User: A single histidine lies among the oily and charged side chains of this site on the target, PTS sugar transporter subunit IIA from Lactobacillus. A 93-residue minibinder is modelled against it.

Target: MSNKQSDLFRTKDSLFLTIDIQDAVNKENFFKRIAQKISKMTEIDKKDILQSIKGREELKNTAFYCGLAFPHIILDYPIEPKLIVCKLKNNIKDWQCIDKTMVNTCLILLISKNMTKDNASIKRMTNIFKKFADEKFVSEISKCNSAKEVKEKL

Starting binder: MKKEYKELIKEIKRLFRERGIKRVRVEVNDPDTPMSYLTIIVPEKPDDDPNNDNEPDPDDGGPVYVYLYPIDDDLDPEEVVDSIVEKVRAKRQ

In silico complex, binder last:
């Protein structure tokens, strides 16, 4: 009993949100669905989320390699920062990474525009992203079957 | 784009060239946010033309290696480049 309580306490973390998407979706519908799910979890206006994530993606593709994309939600007002881990059972067939793989995993940044690099959550997310320079770590992430499994390796 | 990021891009390209790796595409993404990062794209195959400095085109430039590095106070361009060069040289052998 005490070990289970200790384990639950150690894994409880307010930075992360996890989302699994089981059905096939295209890129546009993925963004609509993720905006709705994030809005429900955070109480942030769905329109603000969708406008921000689409606007960032239209500037430059955030899908880079090994089915991994790093979409951004950057809002003009204070919010609690989150790293949303999203795993898709089916690749998004119209969302190609630079390495030509199709997106099946997203690490989505939810931050306020006026946060600074000295912010503790920003530093924590930055340190997580540094791990993706390691090809072995990227391979481990690409093999995960759920968003929870991905989160546990971050 | 901030002057410091333009200088960072120039420095990274210079460091690659000094180490014999040409045609590297270096970009700073999200420069006006607290989560700016480098995208560094290196052709898998070396170019036999010593004067070809053309950056790879993902659509028709052939296969590439892709590297991401967040930009924070600890970023050391020489460490980034040396790490990538080591990986590229090992893969090209």
């Amino acid at each position: 009993m005490s070990n289970k309580q200790s384990d639950l306490f150690r894994t409880k973390d307010s930075l992360f949100l996890t989302i699994d998407i089981q059905d096939a979706v295209n890129k546009e519908n993925f963004f609509k669905r993720i905006a709705q799910k994030i809005s429900k979890m955070t109480e942030i206006d769905k329109k603000d989320i969708l406008q921000s994530i689409k606007g960032r993606e239209e500037l430059k593709n955030t899908a880079f390699y090994c089915g991994l994309a790093f979409p951004h939600i950057i809002l003009d007002y204070p919010i609690e920062p989150k790293l949303i881990v999203c795993k898709l059972k089916n690749n998004i067939k119209d969302w190609q990474c630079i390495d030509k793989t199709m997106v099946n995993t997203c690490l989505i940044l939810l931050i306020s525009k006026n946060m600074t690099k000295d912010n503790a959550s920003i530093k924590r997310m930055t340190n997580i992203f540094k791990k993706f320079a390691d090809e072995k770590f990227v391979s481990e992430i690409s093999k995960c079957n759920s968003a929870k499994e991905v989160k546990e390796k971050l | 784009m901030k002057k410091e990021y333009k200088e960072l891009i120039k420095e990274i390209k210079r460091l690659f060239r000094e180490r014999g790796i040409k045609r590297v595409r270096v970009e700073v993404n999200d420069p006006d946010t607290p989560m700016s990062y480098l995208t560094i794209i290196v052709p898998e195959k070396p170019d036999d033309d010593p004067n070809n400095d053309n950056e790879p085109d993902p659509d028709d430039g052939g296969p590439v290696y892709v590297y991401l590095y967040p930009i924070d106070d600890d970023l050391d361009p020489e460490e980034v480049v040396d790490s990538i060069v080591e990986k590229v040289r090992a893969k090209r052998q």

How do they meet?

Expert: A binder loop carrying Pro34 and Met35 rests on a hydrophobic patch, while binder strands cover the target's Phe64, Tyr65 and Ile98. The binder's Asp30 reaches that histidine, His72. Every structure and outcome here is computed, not measured.

User: Imagine valine in place of the binder's Asn29. How would affinity compare?

Expert: Predicted affinity is roughly unchanged. This strand asparagine hydrogen-bonds to the target's Lys60, whereas valine has no polar group and only grazes the target's Arg56. The bond seems dispensable, and the starting design remains the running best.

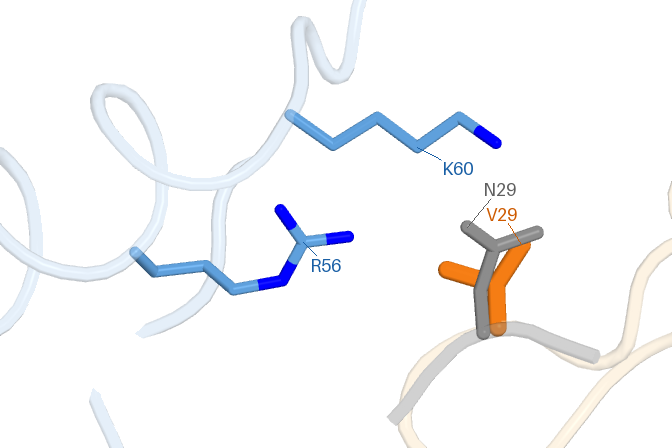
Valine in place of Asn29 near Arg56 and Lys60, with the old side chain gray, the new one orange and target residues blue. In every panel, a dashed line is a polar contact in that particular model; the text goes by what most predictions agree on, which may be fewer bonds.

User: What's the verdict on glutamate in place of Asp30?

Expert: Neutral, by prediction. The longer acid keeps the salt bridge to the target's Arg56 but rests against His72 instead of hydrogen-bonding to it. The binder's Tyr37 also loses its hydrogen bond to Arg56 and gains contact with His72. Keeping the charge may be enough in this loop.

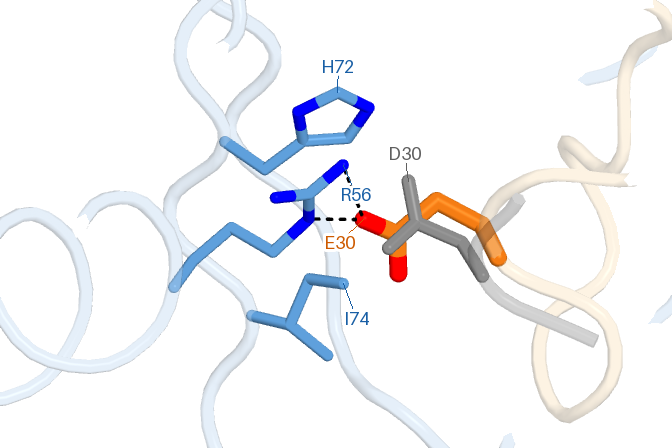
Glutamate in place of Asp30, with the target's Arg56, His72 and Ile74.

User: Should aspartate in place of Glu27 bind worse than the running best?

Expert: No, it should bind about the same, according to the model. Both acids form a salt bridge from this strand to the target's Lys60, whose flexible side chain can probably accommodate the shorter partner.

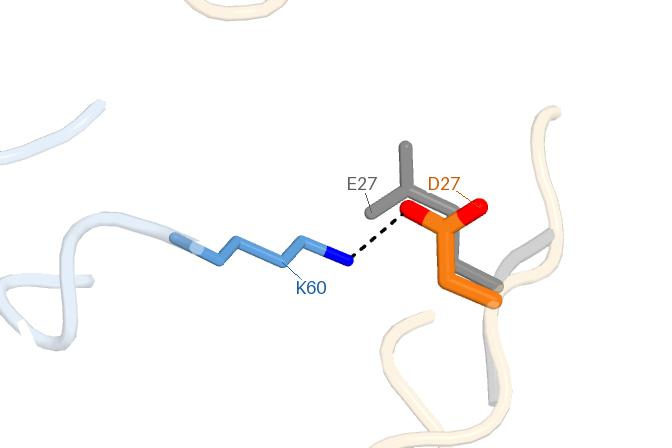
Aspartate in place of Glu27, with the target's Lys60.

User: Suppose the only difference is phenylalanine in place of Tyr69. How does that compare?

Expert: Computed affinity is comparable. The strand tyrosine only brushes the target's Ala133, while phenylalanine, lacking the hydroxyl, settles against it. Alanine offers little surface, which may be why the closer fit earns nothing.

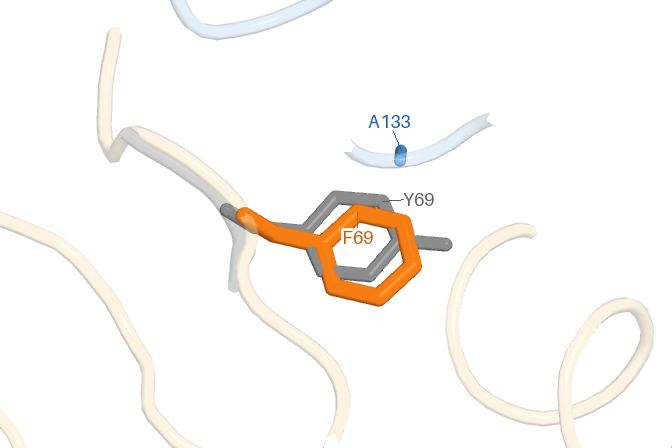
Phenylalanine in place of Tyr69, with the target's Ala133.

User: What's the call on tyrosine in place of Glu27?

Expert: Predicted binding is unchanged. The ring lies against the target's Lys60, replacing the salt bridge. The binder's Asn29 also loses its bond to that lysine, and Met35 its contact with the target's Phe129. Since both acids and a tyrosine serve, this position does not appear to need a charge.

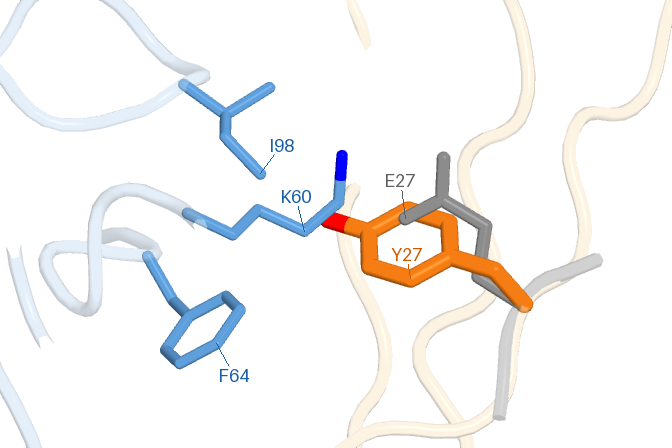
Tyrosine in place of Glu27, with the target's Lys60, Phe64 and Ile98.

User: Would threonine in place of Val66 weaken binding?

Expert: No, it is expected to stay about level. This strand valine sits against the target's Tyr65 and Ile98. Threonine trades a methyl for a hydroxyl and only skims them, while the backbone of the binder's Pro34 gains a hydrogen bond to the target's Lys117.

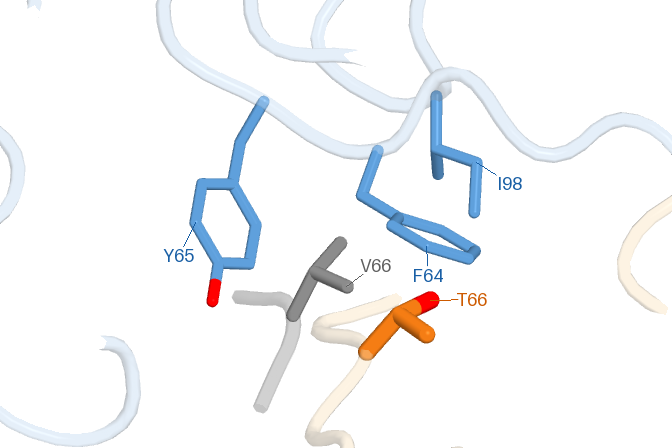
Threonine in place of Val66, with the target's Phe64, Tyr65 and Ile98.

User: Picture serine in place of Val66 instead. Where does affinity land?

Expert: Close to the running best, in the prediction. Serine touches the target's Phe64 and Ile98, where valine touches Tyr65 and Ile98. Even a small polar residue fits, suggesting that valine's hydrophobic contact contributes little.

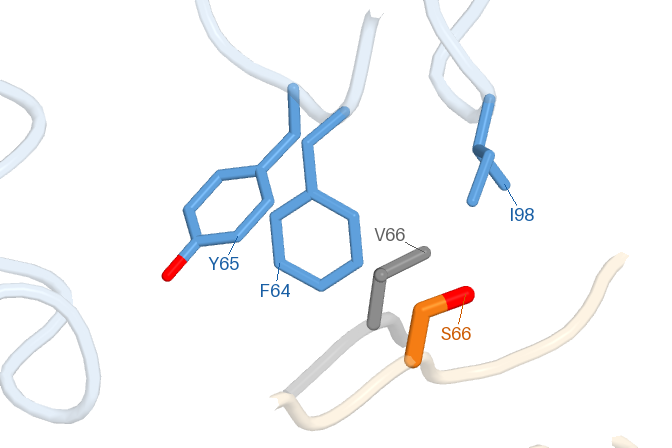
Serine in place of Val66, with the target's Phe64, Tyr65 and Ile98.

User: What's the verdict on alanine in place of Pro58?

Expert: Neutral, with no real change in modelled binding. The backbone of this loop proline hydrogen-bonds to the target's Lys100. Alanine loses that bond and just grazes the target's Ile98, so neither the ring nor the bond looks essential. The starting design is still the running best.

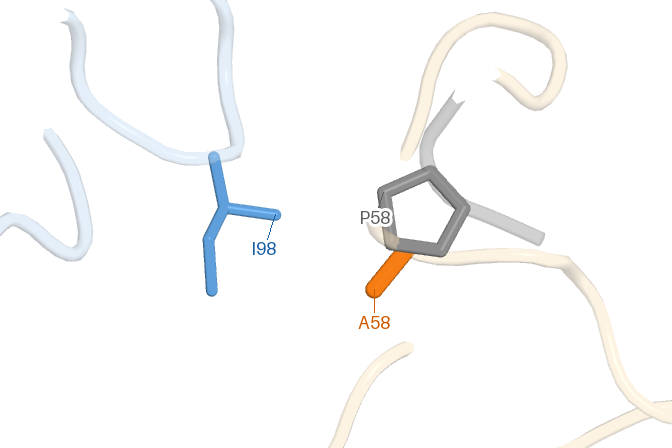
Alanine in place of Pro58, with the target's Ile98.

User: Should proline in place of Ser36 bind worse?

Expert: No, it is predicted to bind better, and becomes the running best. Serine hydrogen-bonds to the target's Lys117, while proline makes no lasting target contact, and the binder's Met35 slips off the target's Ile111. However, salt bridges appear from the binder's Asp73 to the target's Lys117, and from the binder's Asp74 to the target's Lys130. Proline restricts the backbone, so it may steady this loop while freeing Lys117 for an acidic partner.

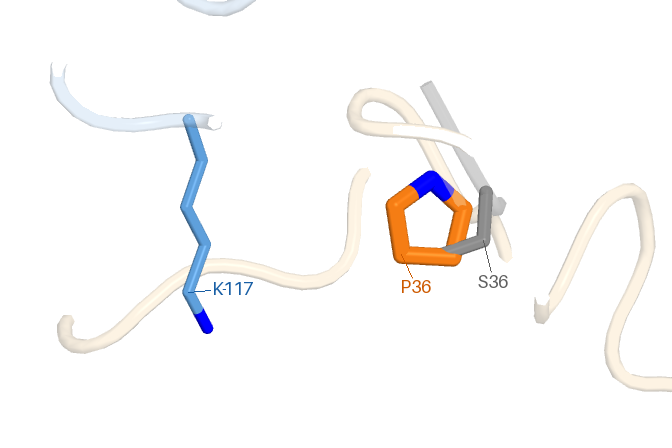
Proline in place of Ser36, with the target's Lys117.

User: Imagine that design with isoleucine in place of Thr39. How would affinity compare?

Expert: Predicted affinity is higher, so the running best now carries both Pro36 and Ile39. The strand threonine hardly reaches the target's Phe64, but isoleucine packs against the ring. A larger nonpolar side chain that still suits a strand plausibly covers this aromatic surface better. The binder's Pro58 also gains contact with the target's Ile98, and its Tyr67 a hydrogen bond to the target's Glu135.

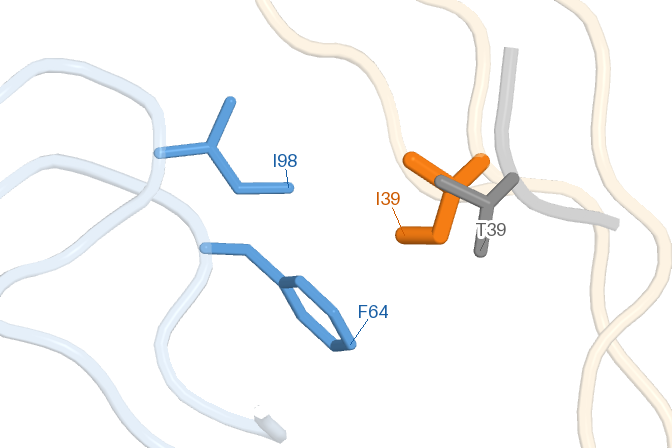
Isoleucine in place of Thr39, with the target's Phe64 and Ile98.

User: How does histidine in place of Asn29 fare?

Expert: It is neutral for computed binding. Histidine gives up the hydrogen bond to the target's Lys60, forms one to Arg56, and leans on Lys60 and Phe64. Extra contact brings no clear gain, and together with the valine result this suggests a tolerant position.

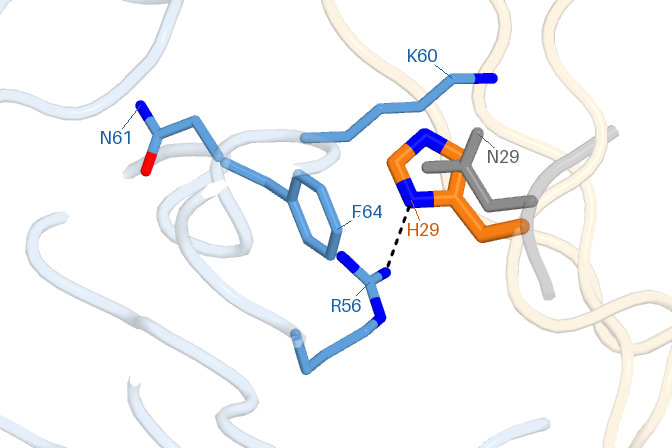
Histidine in place of Asn29, with the target's Arg56, Lys60, Asn61 and Phe64.

User: Would alanine in place of Val81 bind worse than the running best?

Expert: No, the prediction is about the same. This position lies in the binder's second helix, and neither side chain keeps any contact with the target, so little effect is unsurprising.

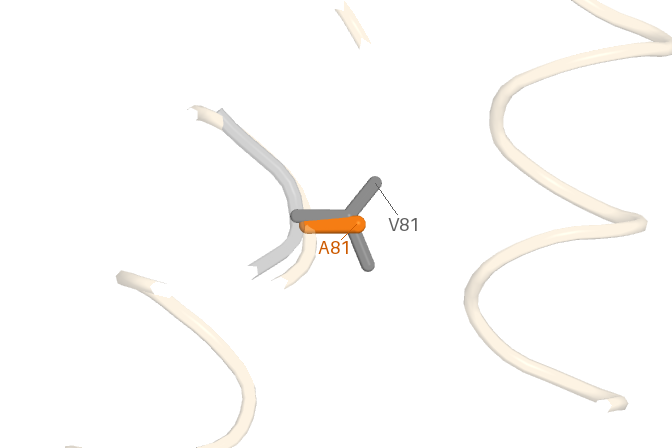
Alanine in place of Val81, with no target residue near enough to draw.

User: Take a version differing only by isoleucine in place of Met35. How does it compare?

Expert: Predicted affinity is lower, so methionine stays. Both side chains touch the target's Leu109, Ile122, Met125 and Phe129, so the contacts don't explain the drop. The binder's Tyr37 loses its bond to the target's Arg56, but that also happens with glutamate in place of Asp30, at no clear cost. Perhaps flexible, unbranched methionine fits this patch in a way that isoleucine, branched next to the backbone, cannot.

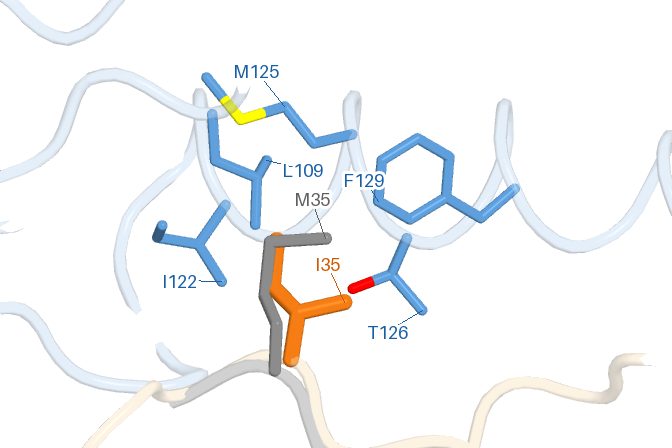
Isoleucine in place of Met35, with the target's Leu109, Ile122, Met125, Thr126 and Phe129.

User: What's the verdict on alanine in place of Val66?

Expert: Neutral, as modelled. Alanine still meets the target's Tyr65 and Ile98, though the binder's Tyr37 loses its hold on the target's Arg56 and Phe64, and Pro58 leaves Ile98. As with threonine and serine, this spot seems indifferent among smallish side chains.

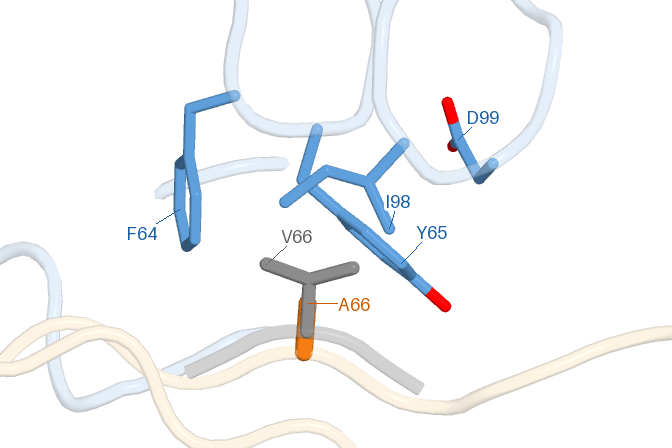
Alanine in place of Val66, with the target's Phe64, Tyr65, Ile98 and Asp99.

User: Should asparagine in place of Lys87 weaken binding?

Expert: No, predicted binding holds about steady. This helix lysine hydrogen-bonds to the backbone of the target's Ala133. Asparagine bonds to the target's Glu135 instead, and the binder's Tyr67 loses its own bond to that glutamate. The polar partners appear to reshuffle with little net effect.

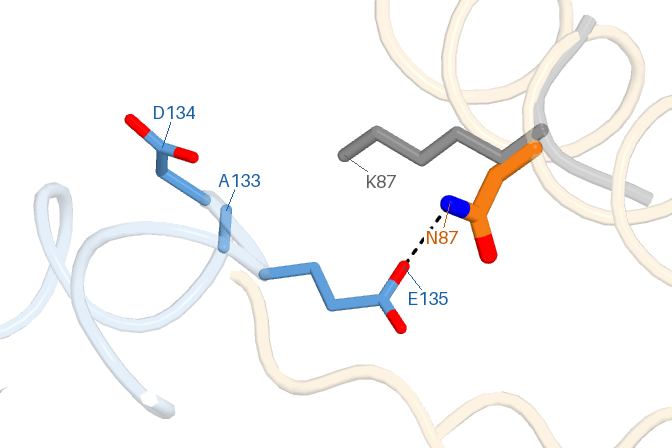
Asparagine in place of Lys87, with the target's Ala133, Asp134 and Glu135.

User: Imagine tryptophan in place of Tyr67. How would affinity compare?

Expert: Expected affinity is comparable. The strand tyrosine rests on the target's Glu135 and hydrogen-bonds to it, while the bulkier tryptophan only brushes Ala133 and Glu135. That bond again seems expendable, so it probably does not explain the gain from Ile39.

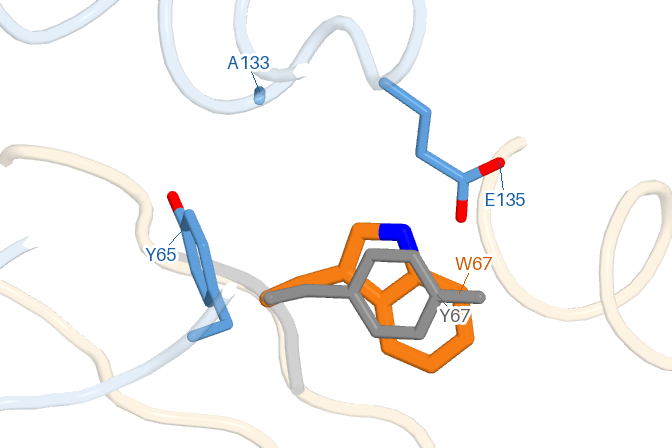
Tryptophan in place of Tyr67, with the target's Tyr65, Ala133 and Glu135.

User: Which design comes out best overall?

Expert: The one with proline in place of Ser36 and isoleucine in place of Thr39, and no other edit. It is predicted to bind better than the start, and its interface is modelled with confidence.

Final binder: MKKEYKELIKEIKRLFRERGIKRVRVEVNDPDTPMPYLIIIVPEKPDDDPNNDNEPDPDDGGPVYVYLYPIDDDLDPEEVVDSIVEKVRAKRQ

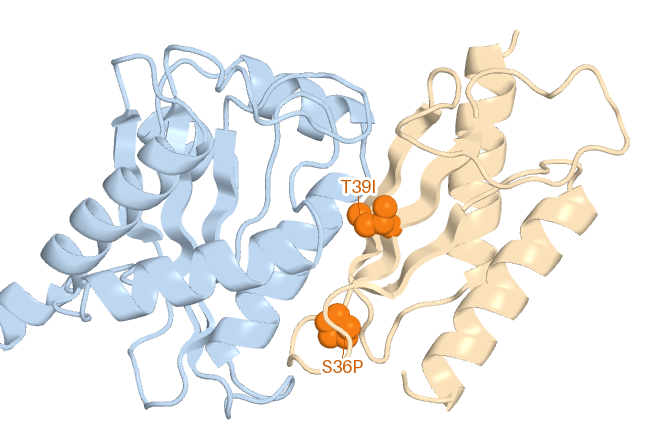
The whole final complex, with the target pale blue, the binder pale orange and side chains that differ from the start as orange spheres.

User: So what does this target want from a binder?

Expert: The predictions favor nonpolar cover in two areas. On the target's patch around Leu109, Ile122, Met125 and Phe129, they favor the binder's Met35 followed by Pro36. Over the target's Phe64, they favor a hydrophobic strand residue such as Ile39. The binder's Pro34, Tyr37, Leu68 and Pro70 also pack into the interface, though no step tests them.

Around these areas, the final model pairs binder acids with target bases: Asp30 with Arg56, Asp72 with Lys130, and Asp73 with Lys117. Glutamate serves equally at position 30, and binder positions 27, 29, 58, 66, 67, 69, 81 and 87 tolerate the alternatives tried.

The edit to avoid is isoleucine in place of Met35, where matching contacts still give weaker predicted binding. Nor do the predictions favor guarding every hydrogen bond, since several disappear here without a clear cost.